# Fitting a minibinder to a methionine-rich surface

The site on this DUF1134 domain-containing protein from Alphaproteobacteria is rich in methionine, whose flexible, greasy side chain offers a partner little fixed shape to grip. A binder has to cover that surface while accommodating the serines, glutamines and aspartate around it. Nothing described here has been made or tested; structures and outcomes alike are computed predictions.

Target sequence: MRHICLAAAVLLAAPLAASADEISDSIEAALAAYNGGDVAGAKDELDYASQLLGQMKAQGMTDFLPPARDGWEREVDEPQSAAAFGGGVVAGATYTNGSDDVTVQLMADNAMVASMGAMFGSTAMMGSMGRLTRIGGEKFVSADGQITGFIGGRVLVQVSGSAPEAEKVAYLEMMDFDALKDF

Starting design, a helical minibinder of 67 residues: SEEELEEAMKDFGASKEELEEFRKYLEENPEAEEKLERFKAKDPSLYKKMKTVFDKWKKAVELLEAQ

Predicted complex (target, then binder):
């Protein structure tokens, strides 16, 4: 029993165990390995530190998700590691009012998202993808029950779910996109 | 042909100037299509829409270059 709980807790707790002290320790270990001529060991410690920083940044991005509106409940998704997504960070939440749902997802901090924003973020290209709209001072495209925007050229904002578009727009209007651009 | 180009431009509402801007972007960013294909794993639903539009614009650019 205890070993089963510990194994489950270790699997669930690893994403939550990231801390500044652990990151600092890993960076120091990488430097020590490099100074000692252990290139493989140095790379392993840097990769670990980079993964922990990605988890820390993903946790910080959850602060930009909108709060639940009156009559809705929010479940914040577990932040995803950079390794699972080929680099970068993902944060999201699902909102439900008992009849419908809205899912808000943020992706950031990889060259792929930046390239997609550069390629598809122009007015002409977005207009080919769907109906252009402005929400919170930012351009979005609505298509197939989804609302998509490239914020500051570096953050992909995606809203989906069973709810009518007006509910999705209402959640986007609660967001501070100026703060998100600086994150 | 000219007829094929005009039909494509009418279909998705792009001007020749917008197609030229996209052509220039593709020339300056030869890795663009590869990055789009890699994006599929991150968001398959958005990828499908992006791929459809990308392929249509790429075809229109090829028609424009044939002029």
């Amino acid at each position: 029993m205890r070993h089963i709980c510990l194994a489950a807790a270790v699997l669930l707790a690893a994403p939550l165990a990231a801390s500044a002290d652990e990151i600092s320790d890993s960076i120091e270990a990488a430097l020590a390995a490099y100074n000692g001529g252990d290139v493989a060991g140095a790379k392993d410690e840097l990769d670990y530190a980079s993964q922990l920083l990605g988890q820390m940044k993903a946790q910080g991005m959850t602060d930009f998700l909108p709060p639940a509106r009156d009559g809705w409940e929010r479940e914040v998704d577990e932040p995803q590691s950079a390794a699972a997504f080929g680099g970068g960070v993902v944060a999201g939440a699902t909102y439900t009012n008992g009849s419908d749902d809205v899912t808000v997802q943020l992706m950031a901090d990889n060259a792929m998202v930046a390239s997609m924003g550069a390629m598809f973020g122009s007015t002409a290209m977005m207009g080919s993808m769907g109906r252009l709209t402005r929400i919170g001072g930012e351009k979005f495209v609505s298509a197939d029950g989804q609302i998509t925007g490239f914020i500051g050229g570096r953050v992909l904002v995606q809203v989906s779910g069973s709810a009518p578009e007006a509910e999705k727009v209402a959640y986007l209007e609660m967001m501070d996109f100026d703060a998100l651009k600086d994150f | 042909s000219e007829e094929e180009l005009e039909e494509a431009m009418k279909d998705f509402g792009a001007s020749k100037e917008e197609l030229e801007e996209f052509r220039k972007y593709l020339e300056e960013n030869p890795e663009a299509e590869e990055k789009l294909e890699r994006f599929k794993a991150k968001d398959p639903s958005l990828y499908k829409k992006m791929k459809t539009v990308f392929d249509k614009w790429k075809k229109a650019v090829e028609l424009l270059e044939a002029q």

Each step mutates the best design so far and is compared with it. All mutations are in the binder, and every residue numbered above 67 belongs to the target.

## Step 1: glutamine in place of Phe39, phenylalanine in place of Leu46

Phe39, on binder helix 3, rests against target Met112, Met116 and Leu156, while Leu46, on helix 4, meets Thr148 and Leu156. In this variant, predicted recognition of the target is far poorer, and the starting design stays.

No reliable complex emerges. Glutamine probably gives up nonpolar contact, while phenylalanine may crowd the target's strands.

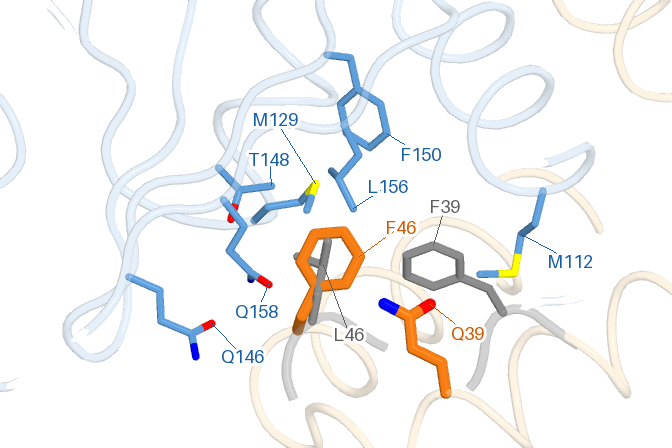
Phenylalanine in place of Leu46 and glutamine in place of Phe39 near target Met112, Thr148 and Leu156, with old side chains gray, new ones orange and target residues blue. The close-ups each come from a single predicted structure, whose polar contacts are dashed; the text follows the consensus of the predictions, so the two can differ.

## Step 2: asparagine in place of Lys42, proline in place of Leu46

Lys42, on helix 3, hydrogen-bonds to the backbone of target Phe85 and lies along Met107 and Met112; Leu46 covers Thr148 and Leu156. The computed change in binding is a large decrease, so neither mutation is kept.

The binder's placement becomes uncertain. Proline lacks an amide hydrogen and may distort helix 4, and asparagine may be too short to replace lysine's contacts.

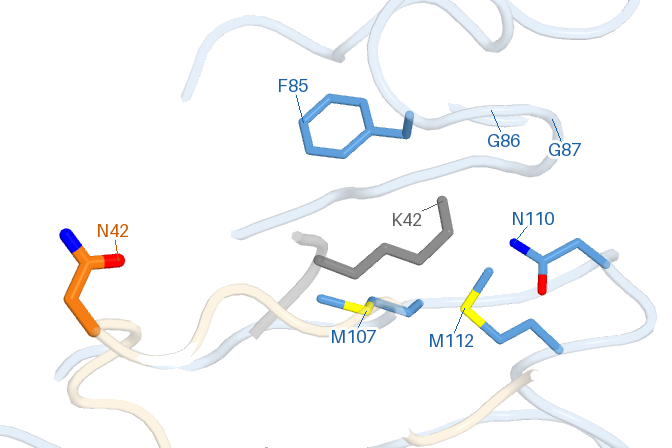
Asparagine in place of Lys42, overlaid on the earlier design's pose, near target Phe85, Met107 and Met112.

## Step 3: glutamine in place of Glu18, aspartate in place of Phe54

Glu18, on helix 2, touches target Ala124, and Phe54, on helix 4, sits against Met119 and Phe120. Relative to the best design so far, modelled binding deteriorates sharply, and the pair is dropped.

There is no dependable structure to inspect. Burying a carboxylate where an aromatic ring sat is the likelier cost, although this step does not separate the mutations.

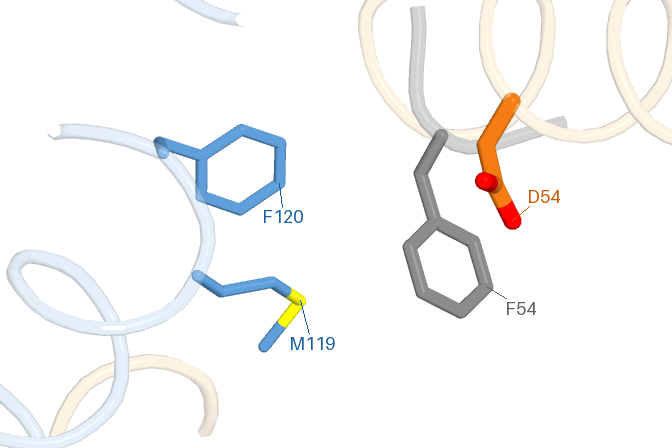
Aspartate in place of Phe54, overlaid on the earlier design's pose, beside target Met119 and Phe120.

## Step 4: valine in place of Phe39, threonine in place of Met50

Phe39 contacts target Met112, Met116 and Leu156, and Met50 reaches from helix 4 to Met116, Phe120 and Met129. Predicted affinity following these mutations decreases greatly, and both are discarded.

The bound arrangement is unresolved. Both replacements are shorter and branch close to the backbone, so they plausibly leave gaps around Met116 and support the helices less well.

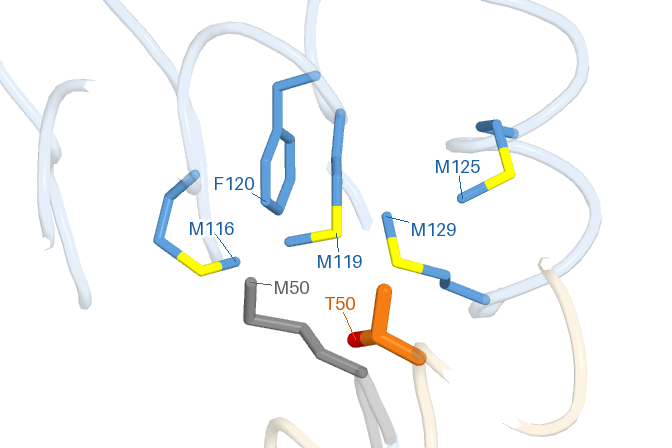
Threonine in place of Met50, with target Met116, Phe120 and Met129.

## Step 5: tyrosine in place of both Phe39 and Lys42

Phe39 lies on target Met112, Met116 and Leu156, while Lys42 engages Phe85, Met107 and Met112. By prediction, this variant may well bind about as tightly as the best design so far, which remains the starting design.

Tyr39 keeps the same partners. Tyr42 loses the backbone hydrogen bond and Met112, resting instead on Phe85, Met107 and Leu156. Elsewhere, binder Asp43 gains a hydrogen bond to Gln146 and Val53 reaches Phe120, while Lys49 leaves Met129. The gains and losses may simply cancel.

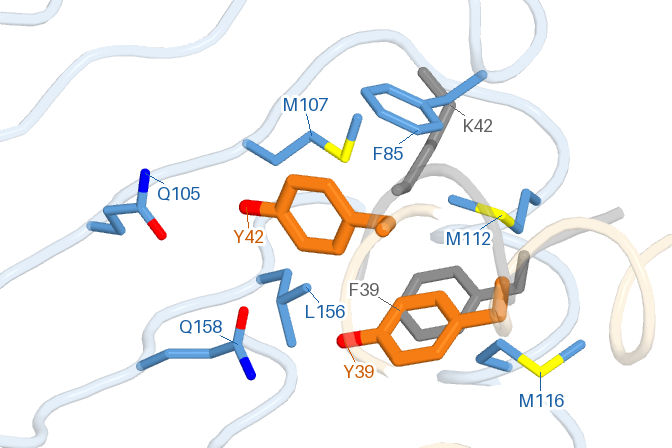
Tyrosine in place of Lys42 and Phe39, with target Phe85, Met107, Met112, Met116 and Leu156.

## Step 6: glycine in place of Glu18, glutamine in place of Leu46

Glu18 meets target Ala124, and Leu46 sits on Thr148 and Leu156. Incorporating these mutations is expected to reduce affinity severely, so they are set aside.

No trustworthy pose results. Glycine may loosen helix 2, and glutamine brings a polar amide to a patch that seems to suit a hydrocarbon.

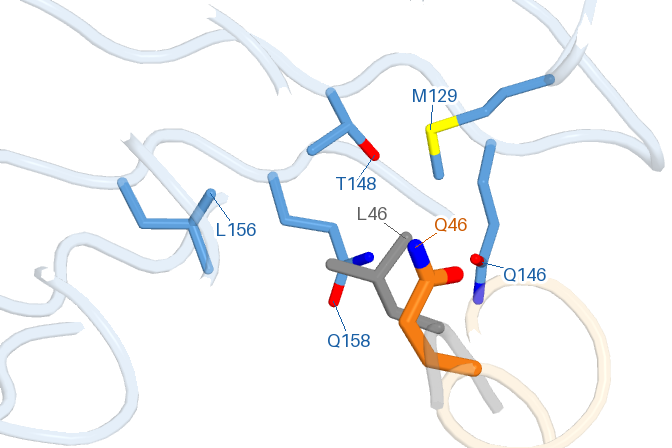
Glutamine in place of Leu46, with target Gln146, Thr148, Leu156 and Gln158.

## Step 7: asparagine in place of Leu36, proline in place of Arg38

On helix 3, Leu36 touches target Met116 and Phe120, and Arg38 leans on Met112. In this variant, computed recognition of the target is much poorer, and neither mutation carries forward.

The new contacts cannot be assigned. A proline within the helix probably bends or breaks it, while asparagine is a poor match for leucine's greasy partners.

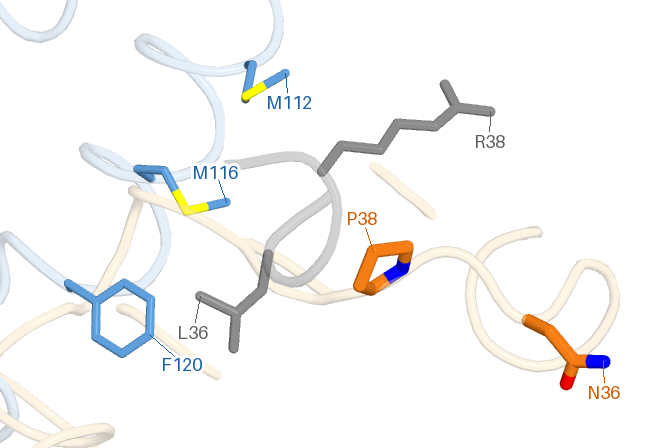
Asparagine in place of Leu36 and proline in place of Arg38, overlaid on the earlier design's pose, near target Met112, Met116 and Phe120.

## Step 8: glutamate in place of Arg38, isoleucine in place of Lys49

Arg38 rests on target Met112; Lys49, on helix 4, touches Met129 and forms a salt bridge with Asp144. The predicted change in binding is an increase, and this variant becomes the best design so far.

Glu38 only grazes Met112. Ile49 gives up the salt bridge but fits against Met129, Ala143 and Asp144. Nonpolar packing may be worth more here than an ion pair competing with water, though neither mutation is tested alone.

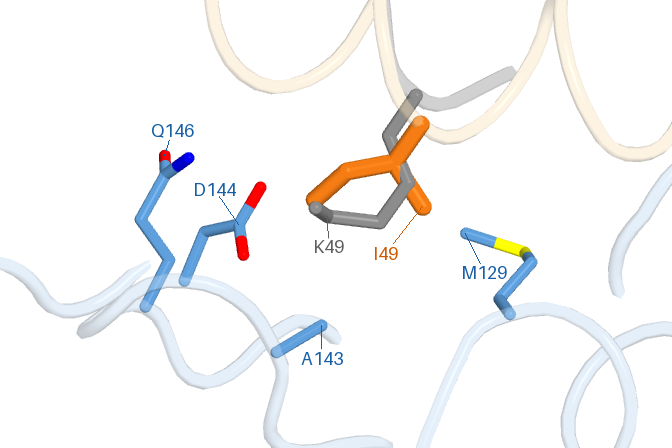
Isoleucine in place of Lys49, with target Met129, Ala143 and Asp144.

## Step 9: tryptophan in place of Tyr25, glutamine in place of Trp57

Tyr25, on helix 2, covers target Ala118 and Met119. Trp57, on helix 4, lies against Ala124 and Met125 and hydrogen-bonds to Ser128. Relative to the best design so far, predicted binding deteriorates greatly, and the pair is rejected.

The complex is too uncertain to read. Glutamine cannot reproduce the broad indole face at position 57, and a larger ring may not fit at position 25.

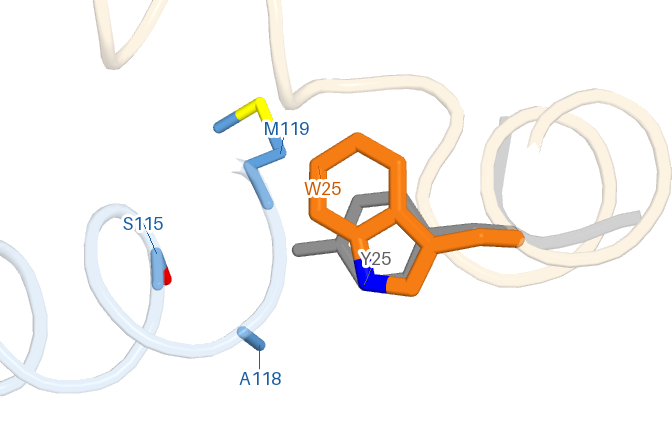
Tryptophan in place of Tyr25, overlaid on the earlier design's pose, near target Ser115, Ala118 and Met119.

## Step 10: arginine in place of Tyr25, leucine in place of Met50

Tyr25 touches target Ala118 and Met119, and Met50 spans Met116, Phe120 and Met129. Modelled affinity following these mutations decreases, so the step 8 design stays.

Arg25 keeps Met119 and hydrogen-bonds to Ser122 but loses Ala118, while Leu50 retains only Phe120 and Met129. Binder Phe22 and Leu26 gain contact with Met119, yet Lys35 loses its bond to Ser115, Leu36 leaves Phe120 and Phe39 leaves Met116. Poorer seating of helix 3 may outweigh the gains on helix 2.

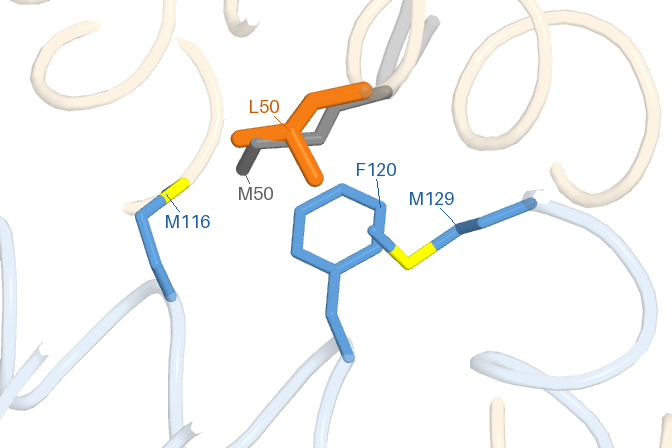
Leucine in place of Met50, with target Met116, Phe120 and Met129.

## Step 11: tryptophan in place of Phe39, histidine in place of Leu46

In the starting complex, Phe39 and Leu46 share target Leu156, with Phe39 also on Met112 and Met116 and Leu46 on Thr148. This variant may well bind far less tightly than the best design so far, according to the prediction, and is not kept.

No convincing binding mode appears. Tryptophan may be too bulky and histidine too polar for the space around Leu156.

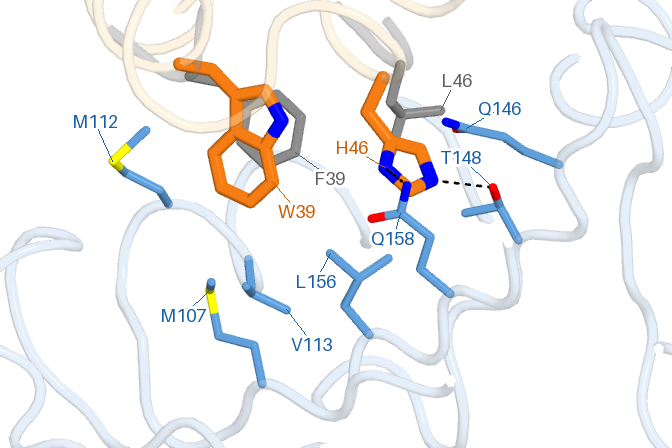
Histidine in place of Leu46 and tryptophan in place of Phe39, with target Met112, Thr148 and Leu156.

## Step 12: isoleucine in place of Leu36, methionine in place of Phe39

Leu36 and Phe39 flank target Met116, with partners including Phe120 and Leu156, respectively. Incorporating these mutations is predicted to reduce affinity steeply, and both are dropped.

The binder finds no well-defined position. Since both replacements are hydrophobic, shape probably matters as well as greasiness at one or both sites.

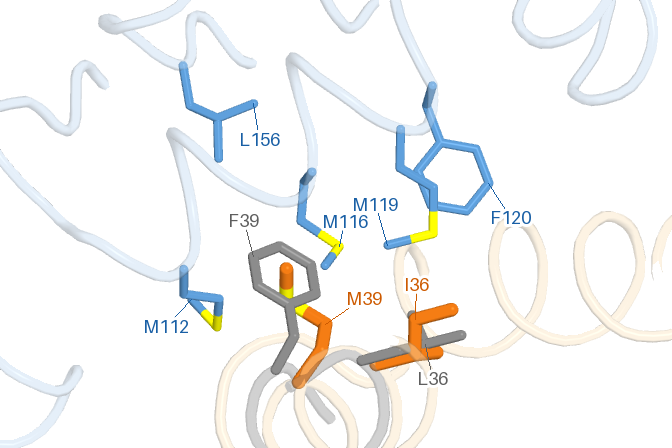
Isoleucine in place of Leu36 and methionine in place of Phe39, with target Met112, Met116, Phe120 and Leu156.

## Step 13: aspartate in place of Glu18, isoleucine in place of Lys42

Glu18 touches target Ala124. In the best design so far, Lys42 lies on Phe85 and Met107 without its earlier hydrogen bond. In this variant, predicted recognition of the target is better, and both mutations carry forward.

Asp18 still meets Ala124, while Ile42 keeps Phe85 and Met107 and adds Met112. An uncharged, branched side chain plausibly suits this nonpolar cluster, although Asp18 may contribute too.

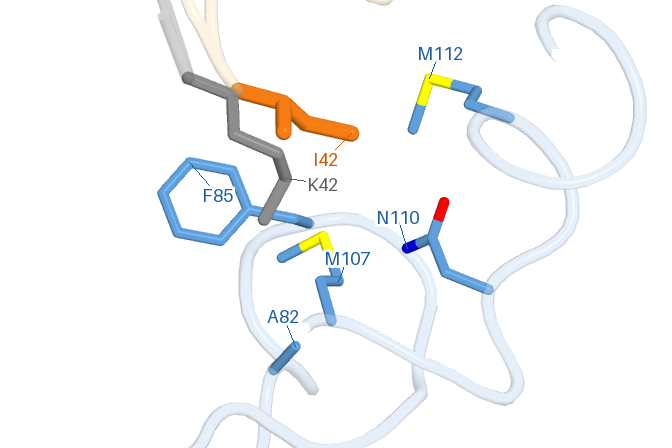
Isoleucine in place of Lys42, with target Phe85, Met107 and Met112.

## Step 14: valine in place of Ala32, glycine in place of Asp43

Ala32, on helix 3, touches target Met119, and Asp43, in the following loop, hydrogen-bonds to Gln158. The computed change in binding is a large decrease, so the step 13 design stays.

Val32 still touches Met119 and binder Leu46 gains Gln158, but Gly43 makes no lasting contact with the target. The contacts alone hardly explain so large a drop; a floppier loop or crowding by valine may add to the lost hydrogen bond.

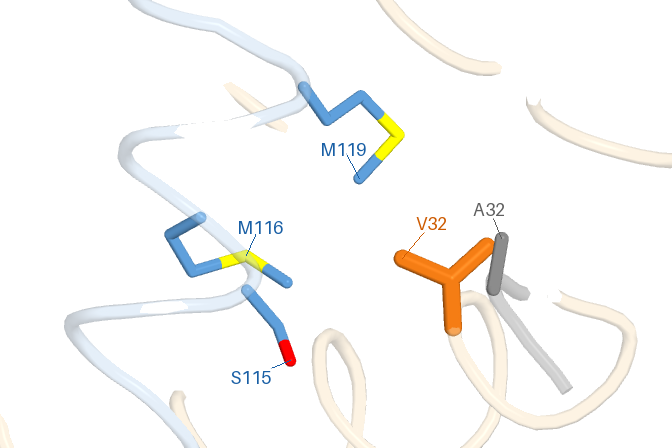
Valine in place of Ala32, with target Ser115, Met116 and Met119.

## Step 15: leucine in place of Phe12, arginine in place of Glu38

Phe12, on helix 1, rests on target Ser128 and shares a backbone hydrogen bond with it, while Glu38 only brushes Met112. Relative to the best design so far, modelled binding improves, and both mutations are kept.

Leu12 retains the hydrogen bond but not the packing, and the restored Arg38 lies on Met112 again. Arginine's longer chain may cover that methionine better, which would also point to Ile49 as the useful mutation in step 8. An effect of Leu12 cannot be excluded.

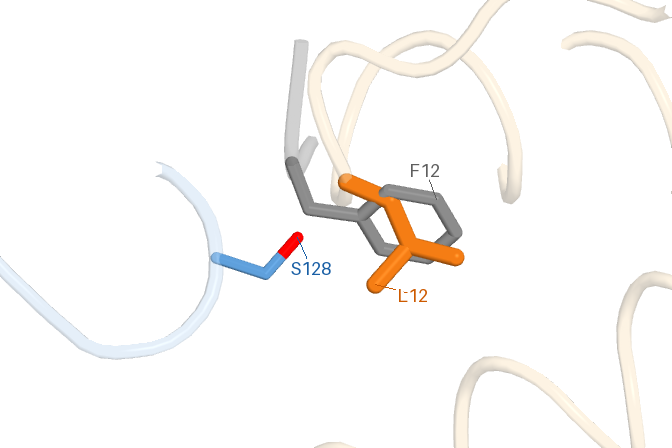
Leucine in place of Phe12, beside target Ser128.

## Step 16: tyrosine in place of Leu36, isoleucine in place of Phe54

Leu36 contacts target Met116 and Phe120, and Phe54 contacts Met119 and Phe120. Predicted affinity following these mutations decreases, and neither is retained.

Tyr36 touches only Met116, while Ile54 keeps its partners. Binder Tyr25 gains a hydrogen bond to the Ser115 backbone and Phe39 reaches Met112, but Ala32 leaves Met119 and Lys35 loses its bond to Ser115. The bulkier tyrosine may be shifting helix 3.

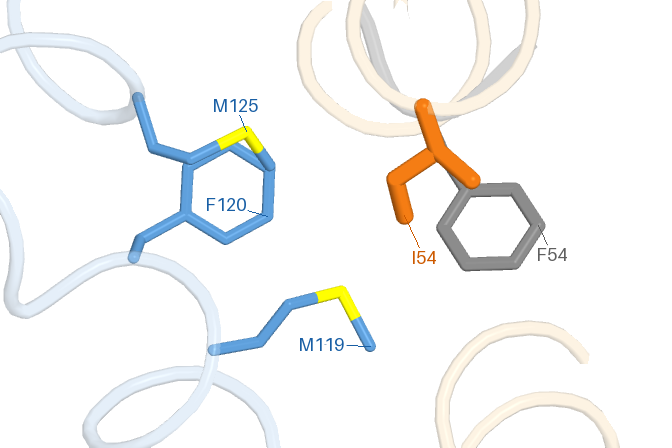
Isoleucine in place of Phe54, with target Met119, Phe120 and Met125.

## The resulting design

The best design overall is the step 15 variant, predicted to bind far better than the start and modelled with a confident interface. It carries leucine in place of Phe12, aspartate in place of Glu18, and isoleucine in place of both Lys42 and Lys49.

Final sequence: SEEELEEAMKDLGASKEDLEEFRKYLEENPEAEEKLERFKAIDPSLYKIMKTVFDKWKKAVELLEAQ

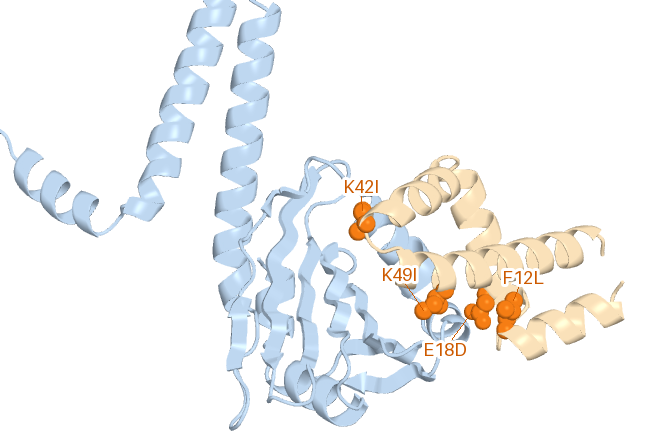
The whole final complex, with the target pale blue, the binder pale orange and side chains that differ from the start as orange spheres.

## What this target wants from a binder

The predictions favor a closely fitted nonpolar face on binder helices 3 and 4. Leu36, Met50 and Phe54 surround target Phe120, Phe39 bridges Met116 and Leu156, and Leu46 covers Thr148 and Leu156. Position 39 appears to need a single aromatic ring, position 50 a long flexible chain, position 54 a broad nonpolar ring, and positions 36 and 46 leucine's shape. Because every step pairs two mutations, these individual preferences are inferences.

Around that core, the favored design places isoleucine at 42 and 49, arginine at 38 along target Met112, and Tyr25 and a small Ala32 against Met119. Trp57 covers Ala124 and Met125, and the hydrogen bonds from Lys35 to Ser115 and from Trp57 to Ser128 are preserved.

The predictions disfavor polar or charged residues in the core, proline in the contacting helices, and possibly glycine in helix 2 or the loop between helices 3 and 4. Even hydrophobic swaps in the core fare poorly when they alter size or branching, so the more promising place to add nonpolar contact is the rim.